Engineer: What is the target?

Analyst: It is AbiEii, a bacterial nucleotidyl transferase toxin from a type IV toxin-antitoxin system. The site spans a short helix, neighbouring strands and several loops.

Engineer: The target sequence is: MQSPEPFLIFTRKLNELGIRYMVTGSVAAIYYGEPRMTNDVDIIAFLKATDVMKLVRAFDGDDFYCPPQEVIQMELAREQRGHFNLIHHETGFKADIYLSGQDALHAWGQAHIQVTDLEGDTVSFAPPEYVIVRKLQFYEEGSSAKHLRDISRMLLSLGSSWSREELLTLIRQYHLEKPWADVEAMMLS

The starting minibinder, 65 residues long, is: DEEDEEEKELAEKIYNRYLEVVLKFLKKVKSKNSPNPKRIIKYLKDDLSDFYNRFYRRYYRKPPQ

The two are predicted to dock like this:
Amino acid sequence: MQSPEPFLIFTRKLNELGIRYMVTGSVAAIYYGEPRMTNDVDIIAFLKATDVMKLVRAFDGDDFYCPPQEVIQMELAREQRGHFNLIHHETGFKADIYLSGQDALHAWGQAHIQVTDLEGDTVSFAPPEYVIVRKLQFYEEGSSAKHLRDISRMLLSLGSSWSREELLTLIRQYHLEKPWADVEAMMLS
Amino acid sequence: DEEDEEEKELAEKIYNRYLEVVLKFLKKVKSKNSPNPKRIIKYLKDDLSDFYNRFYRRYYRKPPQ
């Protein structure tokens, strides 16, 4: 009998509310790659303004930290980089909620969402190509080699369960040829 | 100008509501022996700082009390 994945505390409520989302970041890298422990889940939420009040009610202040609805509405109105955090009090586990805005890569990811069943709950994951592209962007911004390591482990674990053609198209579109070459070099050594 | 003062008042009201929610949660962290209290405090400080820098700083050099 396995313990539930801690991030299911958040994704279960999003499912109940009918809010579309995709899990990304470290949890997605773990899902597609090698197991490791994490205290955070990164979620892209395709949240509508009309969803905000029900979200705030569902993440009740007795069990969760949730920002006031006015703050979430302000973040949602941003064209780019809107975000807020949820914290489950009892476990200390955090969900980083990124709002879709007008980000074209979010839209691409949404169209390619990978839905799976974990411990009786459905979970929507960002497609591996989305996760790889985001990690390449973070690496290019001066982040640690951890991102290259995560990508190489994902590619090894996925085998043929990803689209090289779609990934290379995104890499060209986002001008990520150089950091991608660093991934390829790491995998050859 | 009058529009700037209205925006400033709204930003202050929202920041004070945000601060109220943060302080209420911090009280629970202290009273309930939450796991990793330093991590939770850091998360909340980062949230407030990020909100201040995006929405509030243009009206003040420092966050309100």

How do they meet?

Analyst: All structures and binding effects here are predictions from computer models, not measurements. The binder's first helix lies across target Y65, P68 and V71. Its connecting loop meets target H89 to T91, and its second helix runs past target I87 toward M74, E75 and R78. Each variant is compared with the current lead, initially this design.

Engineer: What happens with V to W at position 21 plus F to Y at position 51?

Analyst: That variant ranks worse, with no reliable binding pose. In the first helix, V21 rests on target Y65 and P68; in the second, F51 rests on target V71 and M74. Tryptophan's bulk or tyrosine's hydroxyl may suit these nonpolar contacts poorly, but the pair can't be separated.

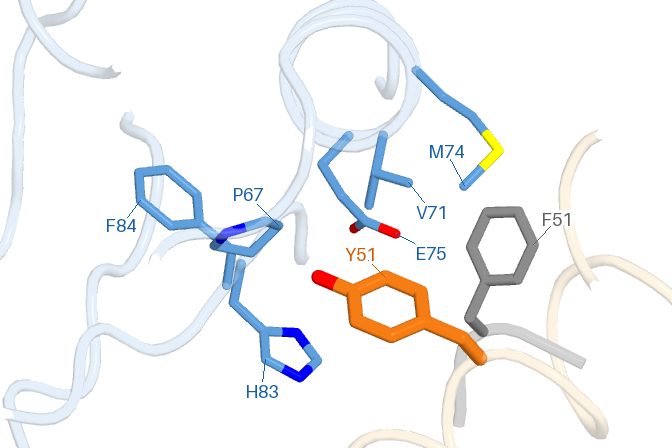
F to Y at binder position 51 near target V71 and M74, with the old side chain gray, the new one orange and target residues blue. Each close-up shows one of several predicted models, with close polar atoms joined by dashes; some don't hold up in repeat predictions, and the text doesn't count them.

Engineer: And Y to F at position 43, in the second helix?

Analyst: The ranking is about the same, so the lead stays. Removing the hydroxyl loses a hydrogen bond to target D40, but the ring still lies against target I87 and K94 and now touches N85. Binder R39 gains a salt bridge to D40, perhaps compensating.

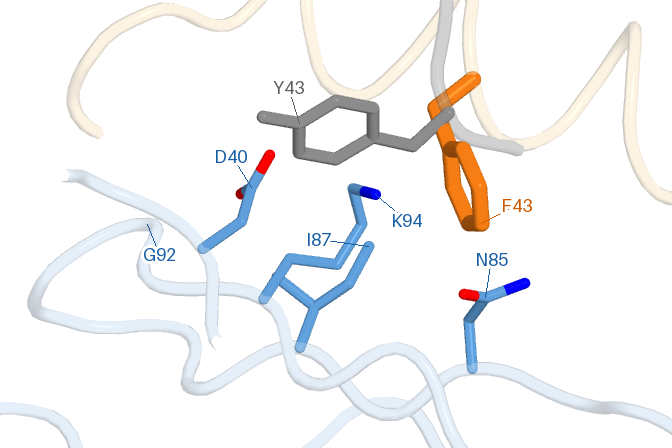
Y to F at binder position 43, beside target D40, I87 and K94.

Engineer: Suppose Y to F at position 43 comes with D to P at position 47?

Analyst: Then it ranks far worse, and no dependable pose emerges. D47 hydrogen-bonds to target N85 in the lead. Since F43 alone is tolerated, proline is the likely cause: it lacks the backbone NH a helix needs and may distort the second helix.

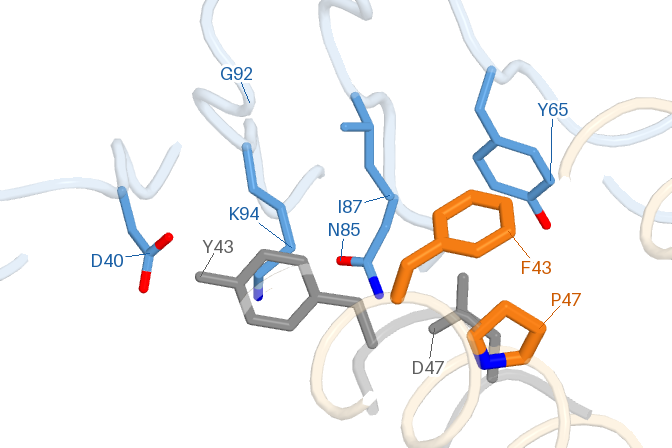
Y to F at binder position 43 and D to P at 47, overlaid on the earlier pose near target N85 and I87.

Engineer: How about V to H at position 21 and F to Y at position 25?

Analyst: They leave the ranking roughly level and aren't kept. H21 retains the contacts with target Y65 and P68, reaches P67 and hydrogen-bonds to the C66 backbone. Further along the helix, Y25 trades packing on target F64 and H89 for a hydrogen bond to H89. Binder Y18 loses its hydrogen bond to Y65, so gains and losses may cancel.

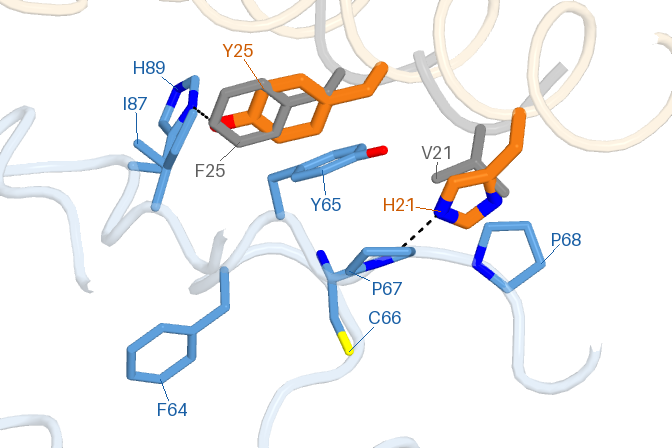
V to H at binder position 21 and F to Y at 25, near target Y65, C66 and H89.

Engineer: What about P to K at position 35 with D to A at position 47?

Analyst: This pair ranks better and becomes the current lead. In the loop, P35 lies against target E90 and T91, whereas K35 makes a backbone-to-backbone hydrogen bond with E90. A47 gives up the hydrogen bond to target N85 and only grazes it. A more flexible loop or alanine's preference for helices could help, but neither mutation is isolated.

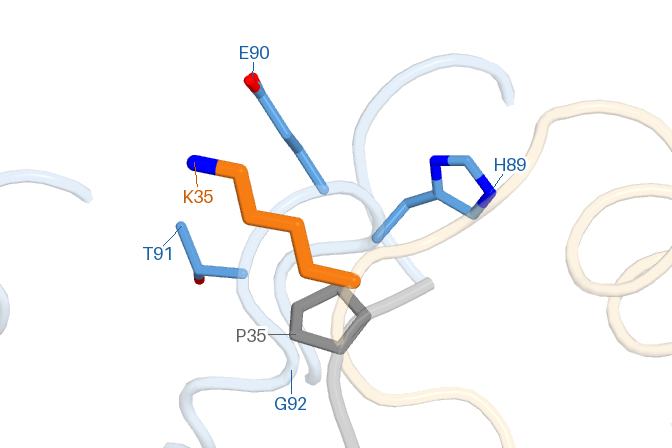
P to K at binder position 35, next to target E90 and T91.

Engineer: From there, L to F at position 44 and R to K at position 54?

Analyst: The variant ranks far worse and can't be placed with confidence. Both sit in the second helix. L44 nestles against target Y65 and I87, while R54 forms a salt bridge with target E75 and touches H83, despite the positive R78 nearby. Phenylalanine may crowd its spot, or lysine may fail to reproduce arginine's broad contact.

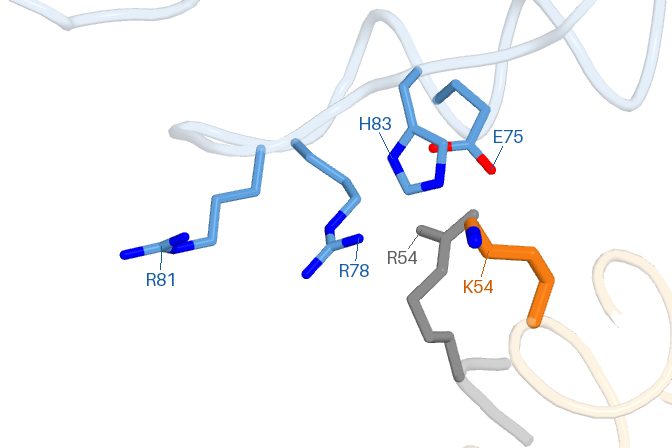
R to K at binder position 54, overlaid on the earlier pose near target E75, R78 and H83.

Engineer: What does R to D at position 58 do?

Analyst: It ranks far worse, leaving the pose uncertain. R58, late in the second helix, has no lasting contact with the target, so the contacts don't explain this.

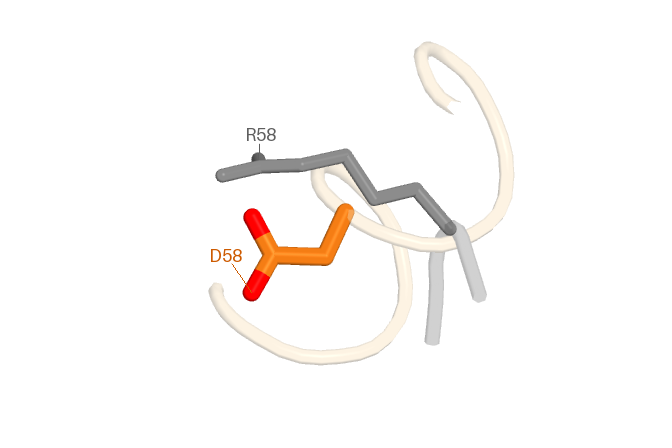
R to D at binder position 58, overlaid on the earlier pose, with no target residue close enough to draw.

Engineer: And V to S at position 21?

Analyst: Serine ranks better, giving a new lead. Valine here touches only target P68; serine keeps that contact, packs against Y65 and hydrogen-bonds to it. Binder Y18 swaps its own hydrogen bond to Y65 for packing on Y65 and P67. Binder R17 leaves P68, and K35 gains a salt bridge to target E90. A small polar side chain plausibly lets the helix settle against this loop.

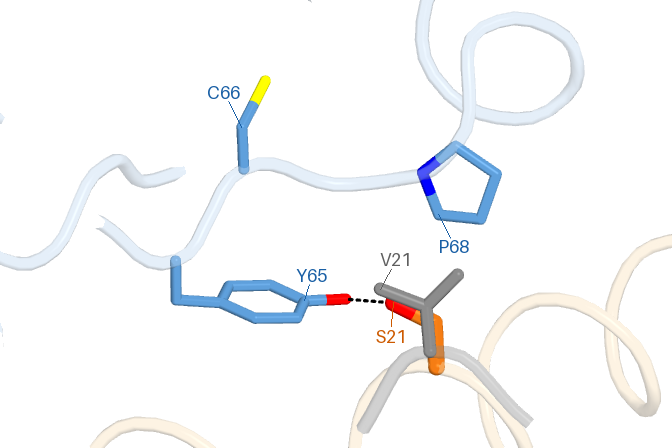
V to S at binder position 21, beside target Y65 and P68.

Engineer: How do K to V at position 28 and R to S at position 54 fare?

Analyst: Far worse in the ranking, with no trustworthy pose. K28, near the end of the first helix, hydrogen-bonds to the target's G61 backbone and pairs with D62, while R54 pairs with target E75. Neither replacement can form a salt bridge, which may be the problem, though their separate costs are unknown.

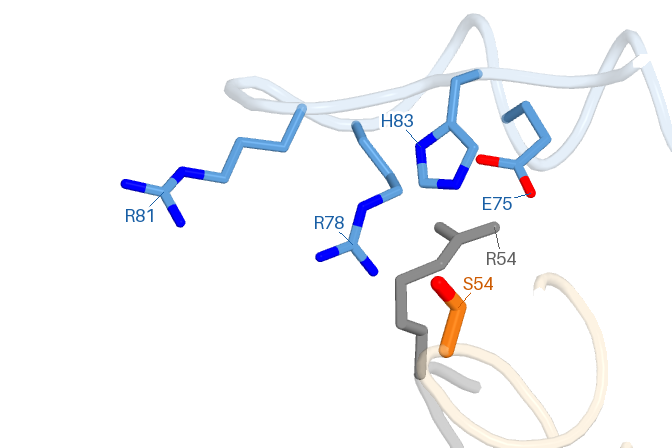
R to S at binder position 54, overlaid on the earlier pose near target E75, R78 and H83.

Engineer: What about R to E at position 61, in the binder's tail?

Analyst: The ranking hardly moves, and the lead is unchanged. Neither side chain holds a steady contact with the target. Binder K35 loses its packing and salt bridge with target E90, suggesting that those are dispensable.

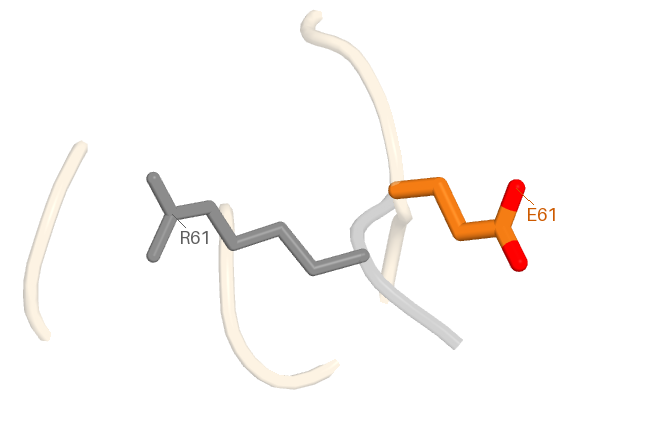
R to E at binder position 61, with no target residue close enough to draw.

Engineer: And R to L at position 39?

Analyst: This one ranks far worse. Early in the second helix, R39 only brushes target N39, T91 and G92. Leucine lies against T91, and the binder adopts a different pose. A long, charged side chain may suit this polar edge better, though such light contacts hardly explain so large a drop.

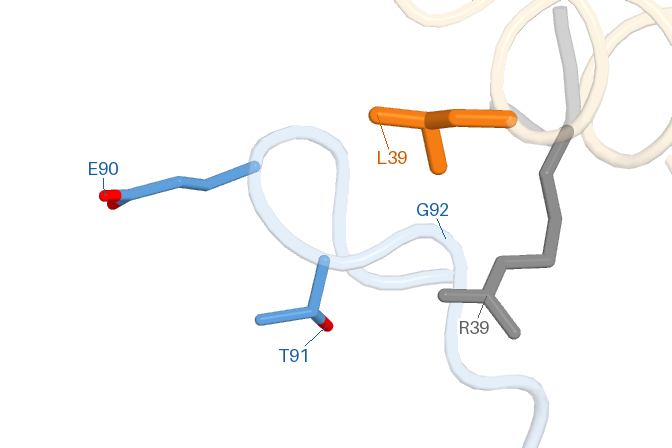
R to L at binder position 39, with the old binder overlaid on the new pose near target E90, T91 and G92.

Engineer: What comes of Y to E at position 43?

Analyst: It ranks about even and isn't adopted. Glutamate loses the ring's contact with target I87 and sits near the similarly charged D40, but forms a salt bridge with target K94. Binder R39 also pairs with D40 and hydrogen-bonds to the target backbone at N39 and G92. Charge pairing apparently can stand in for aromatic packing here.

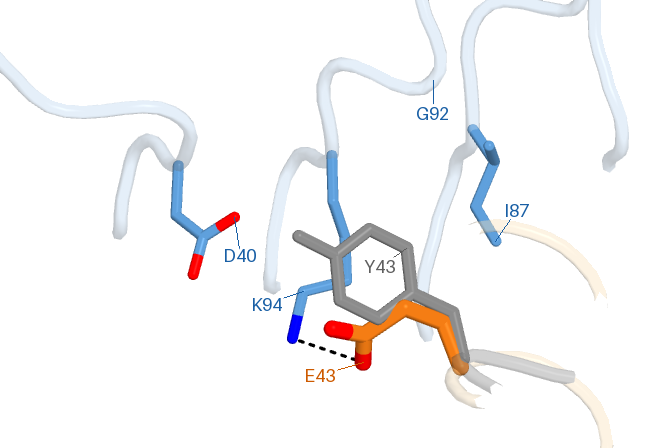
Y to E at binder position 43, near target D40, I87 and K94.

Engineer: How about F to T at position 55 together with R to D at position 58?

Analyst: Together they rank better, and this becomes the current lead. F55, in the second helix, lies against target M74, E75 and R78. Threonine keeps M74 and hydrogen-bonds to R78, which binder R54 now also packs against. D58 has no steady target contact. Since that mutation ranks far worse alone on an earlier lead, its effect seems to depend on context, and T55 is never tested separately.

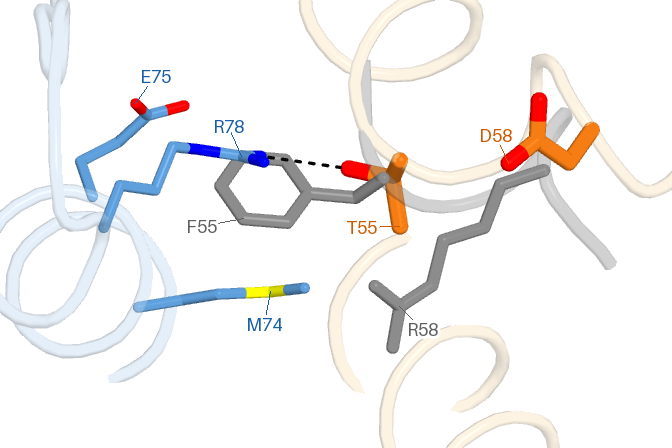
F to T at binder position 55 and R to D at 58, with target M74, E75 and R78.

Engineer: What about I to W at position 14?

Analyst: Tryptophan ranks far worse, and no convincing pose remains. I14, in the first helix, fits against target E70, V71 and M74. The large ring is probably too bulky to sit against that target helix.

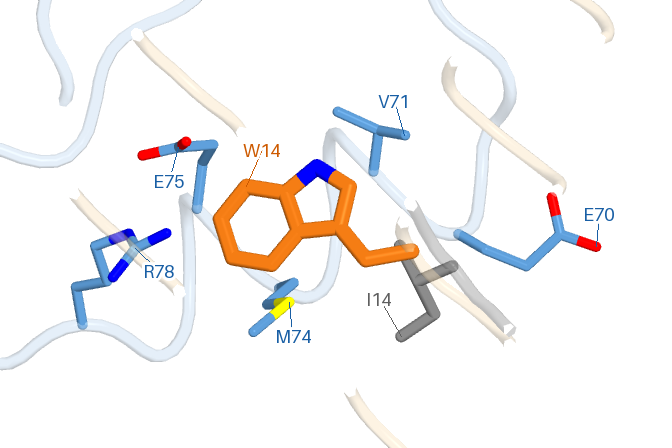
I to W at binder position 14, overlaid on the earlier pose near target E70, V71 and M74.

Engineer: And F to Y at position 25 with R to L at position 39?

Analyst: The combination ranks far worse and lacks a reliable pose. In the lead, F25 contacts target F64, Y65 and H89, and binder R39 contacts target N39. Leucine is the likelier cause, given its earlier result alone.

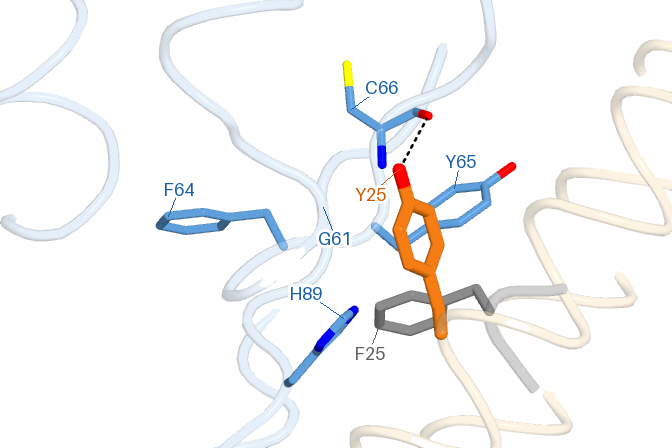
F to Y at binder position 25, near target F64, Y65 and H89.

Engineer: What does F to Y at position 25 do by itself?

Analyst: It ranks much like the lead, which stays. Tyrosine keeps target Y65 and H89 and hydrogen-bonds to H89, but loses F64. Binder S34 loses its own hydrogen bond to H89, and S21 and V22 stop packing on Y65. This looks like an even trade, which points further to leucine in the previous pair.

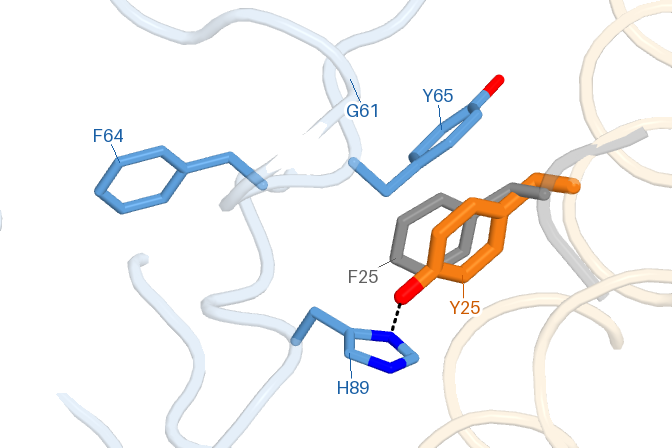
F to Y at binder position 25, with target G61, F64, Y65 and H89.

Engineer: And K to L at position 28 plus R to I at position 54?

Analyst: That ranks far worse, with the pose unresolved. Nonpolar side chains can't replace K28's bonds to target G61 and D62 or R54's salt bridge to target E75. Losing those probably hurts, but again the two change together.

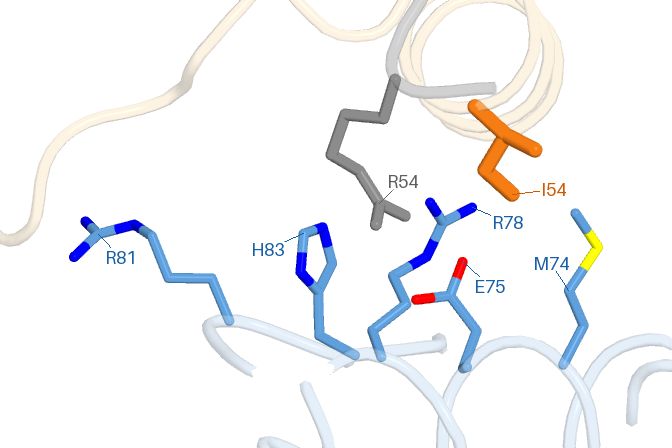
R to I at binder position 54, overlaid on the earlier pose near target E75, R78 and H83.

Engineer: Which design is best overall?

Analyst: The one carrying S21, K35, A47, T55 and D58. It ranks far better than the start, and its predicted interface is confident.

Its sequence is: DEEDEEEKELAEKIYNRYLESVLKFLKKVKSKNSKNPKRIIKYLKDALSDFYNRTYRDYYRKPPQ

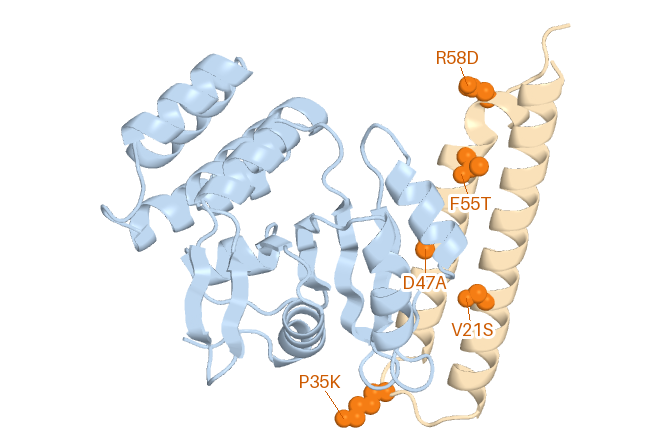
The final complex, with the target pale blue, the binder pale orange and side chains that differ from the start as orange spheres.

Engineer: So what does this target want from a binder?

Analyst: The predictions favor nonpolar packing flanked by polar contacts. Binder I14 and F51 cover target V71 and M74, while Y18, V22, F25 and L44 gather around target Y65. Position 21 does best with small, polar serine, and position 25 accepts phenylalanine or tyrosine. Position 43, facing target K94, accepts a ring or glutamate.

At the edges, they favor keeping binder K28 opposite target D62 and binder R54 opposite target E75, though neither is tested alone. K35 beside target E90 helps as a pair with A47, as does T55 beside target R78 with D58. They disfavor tryptophan at binder position 14, leucine at 39, proline within the second helix at 47, and aspartate at 58 without the accompanying threonine.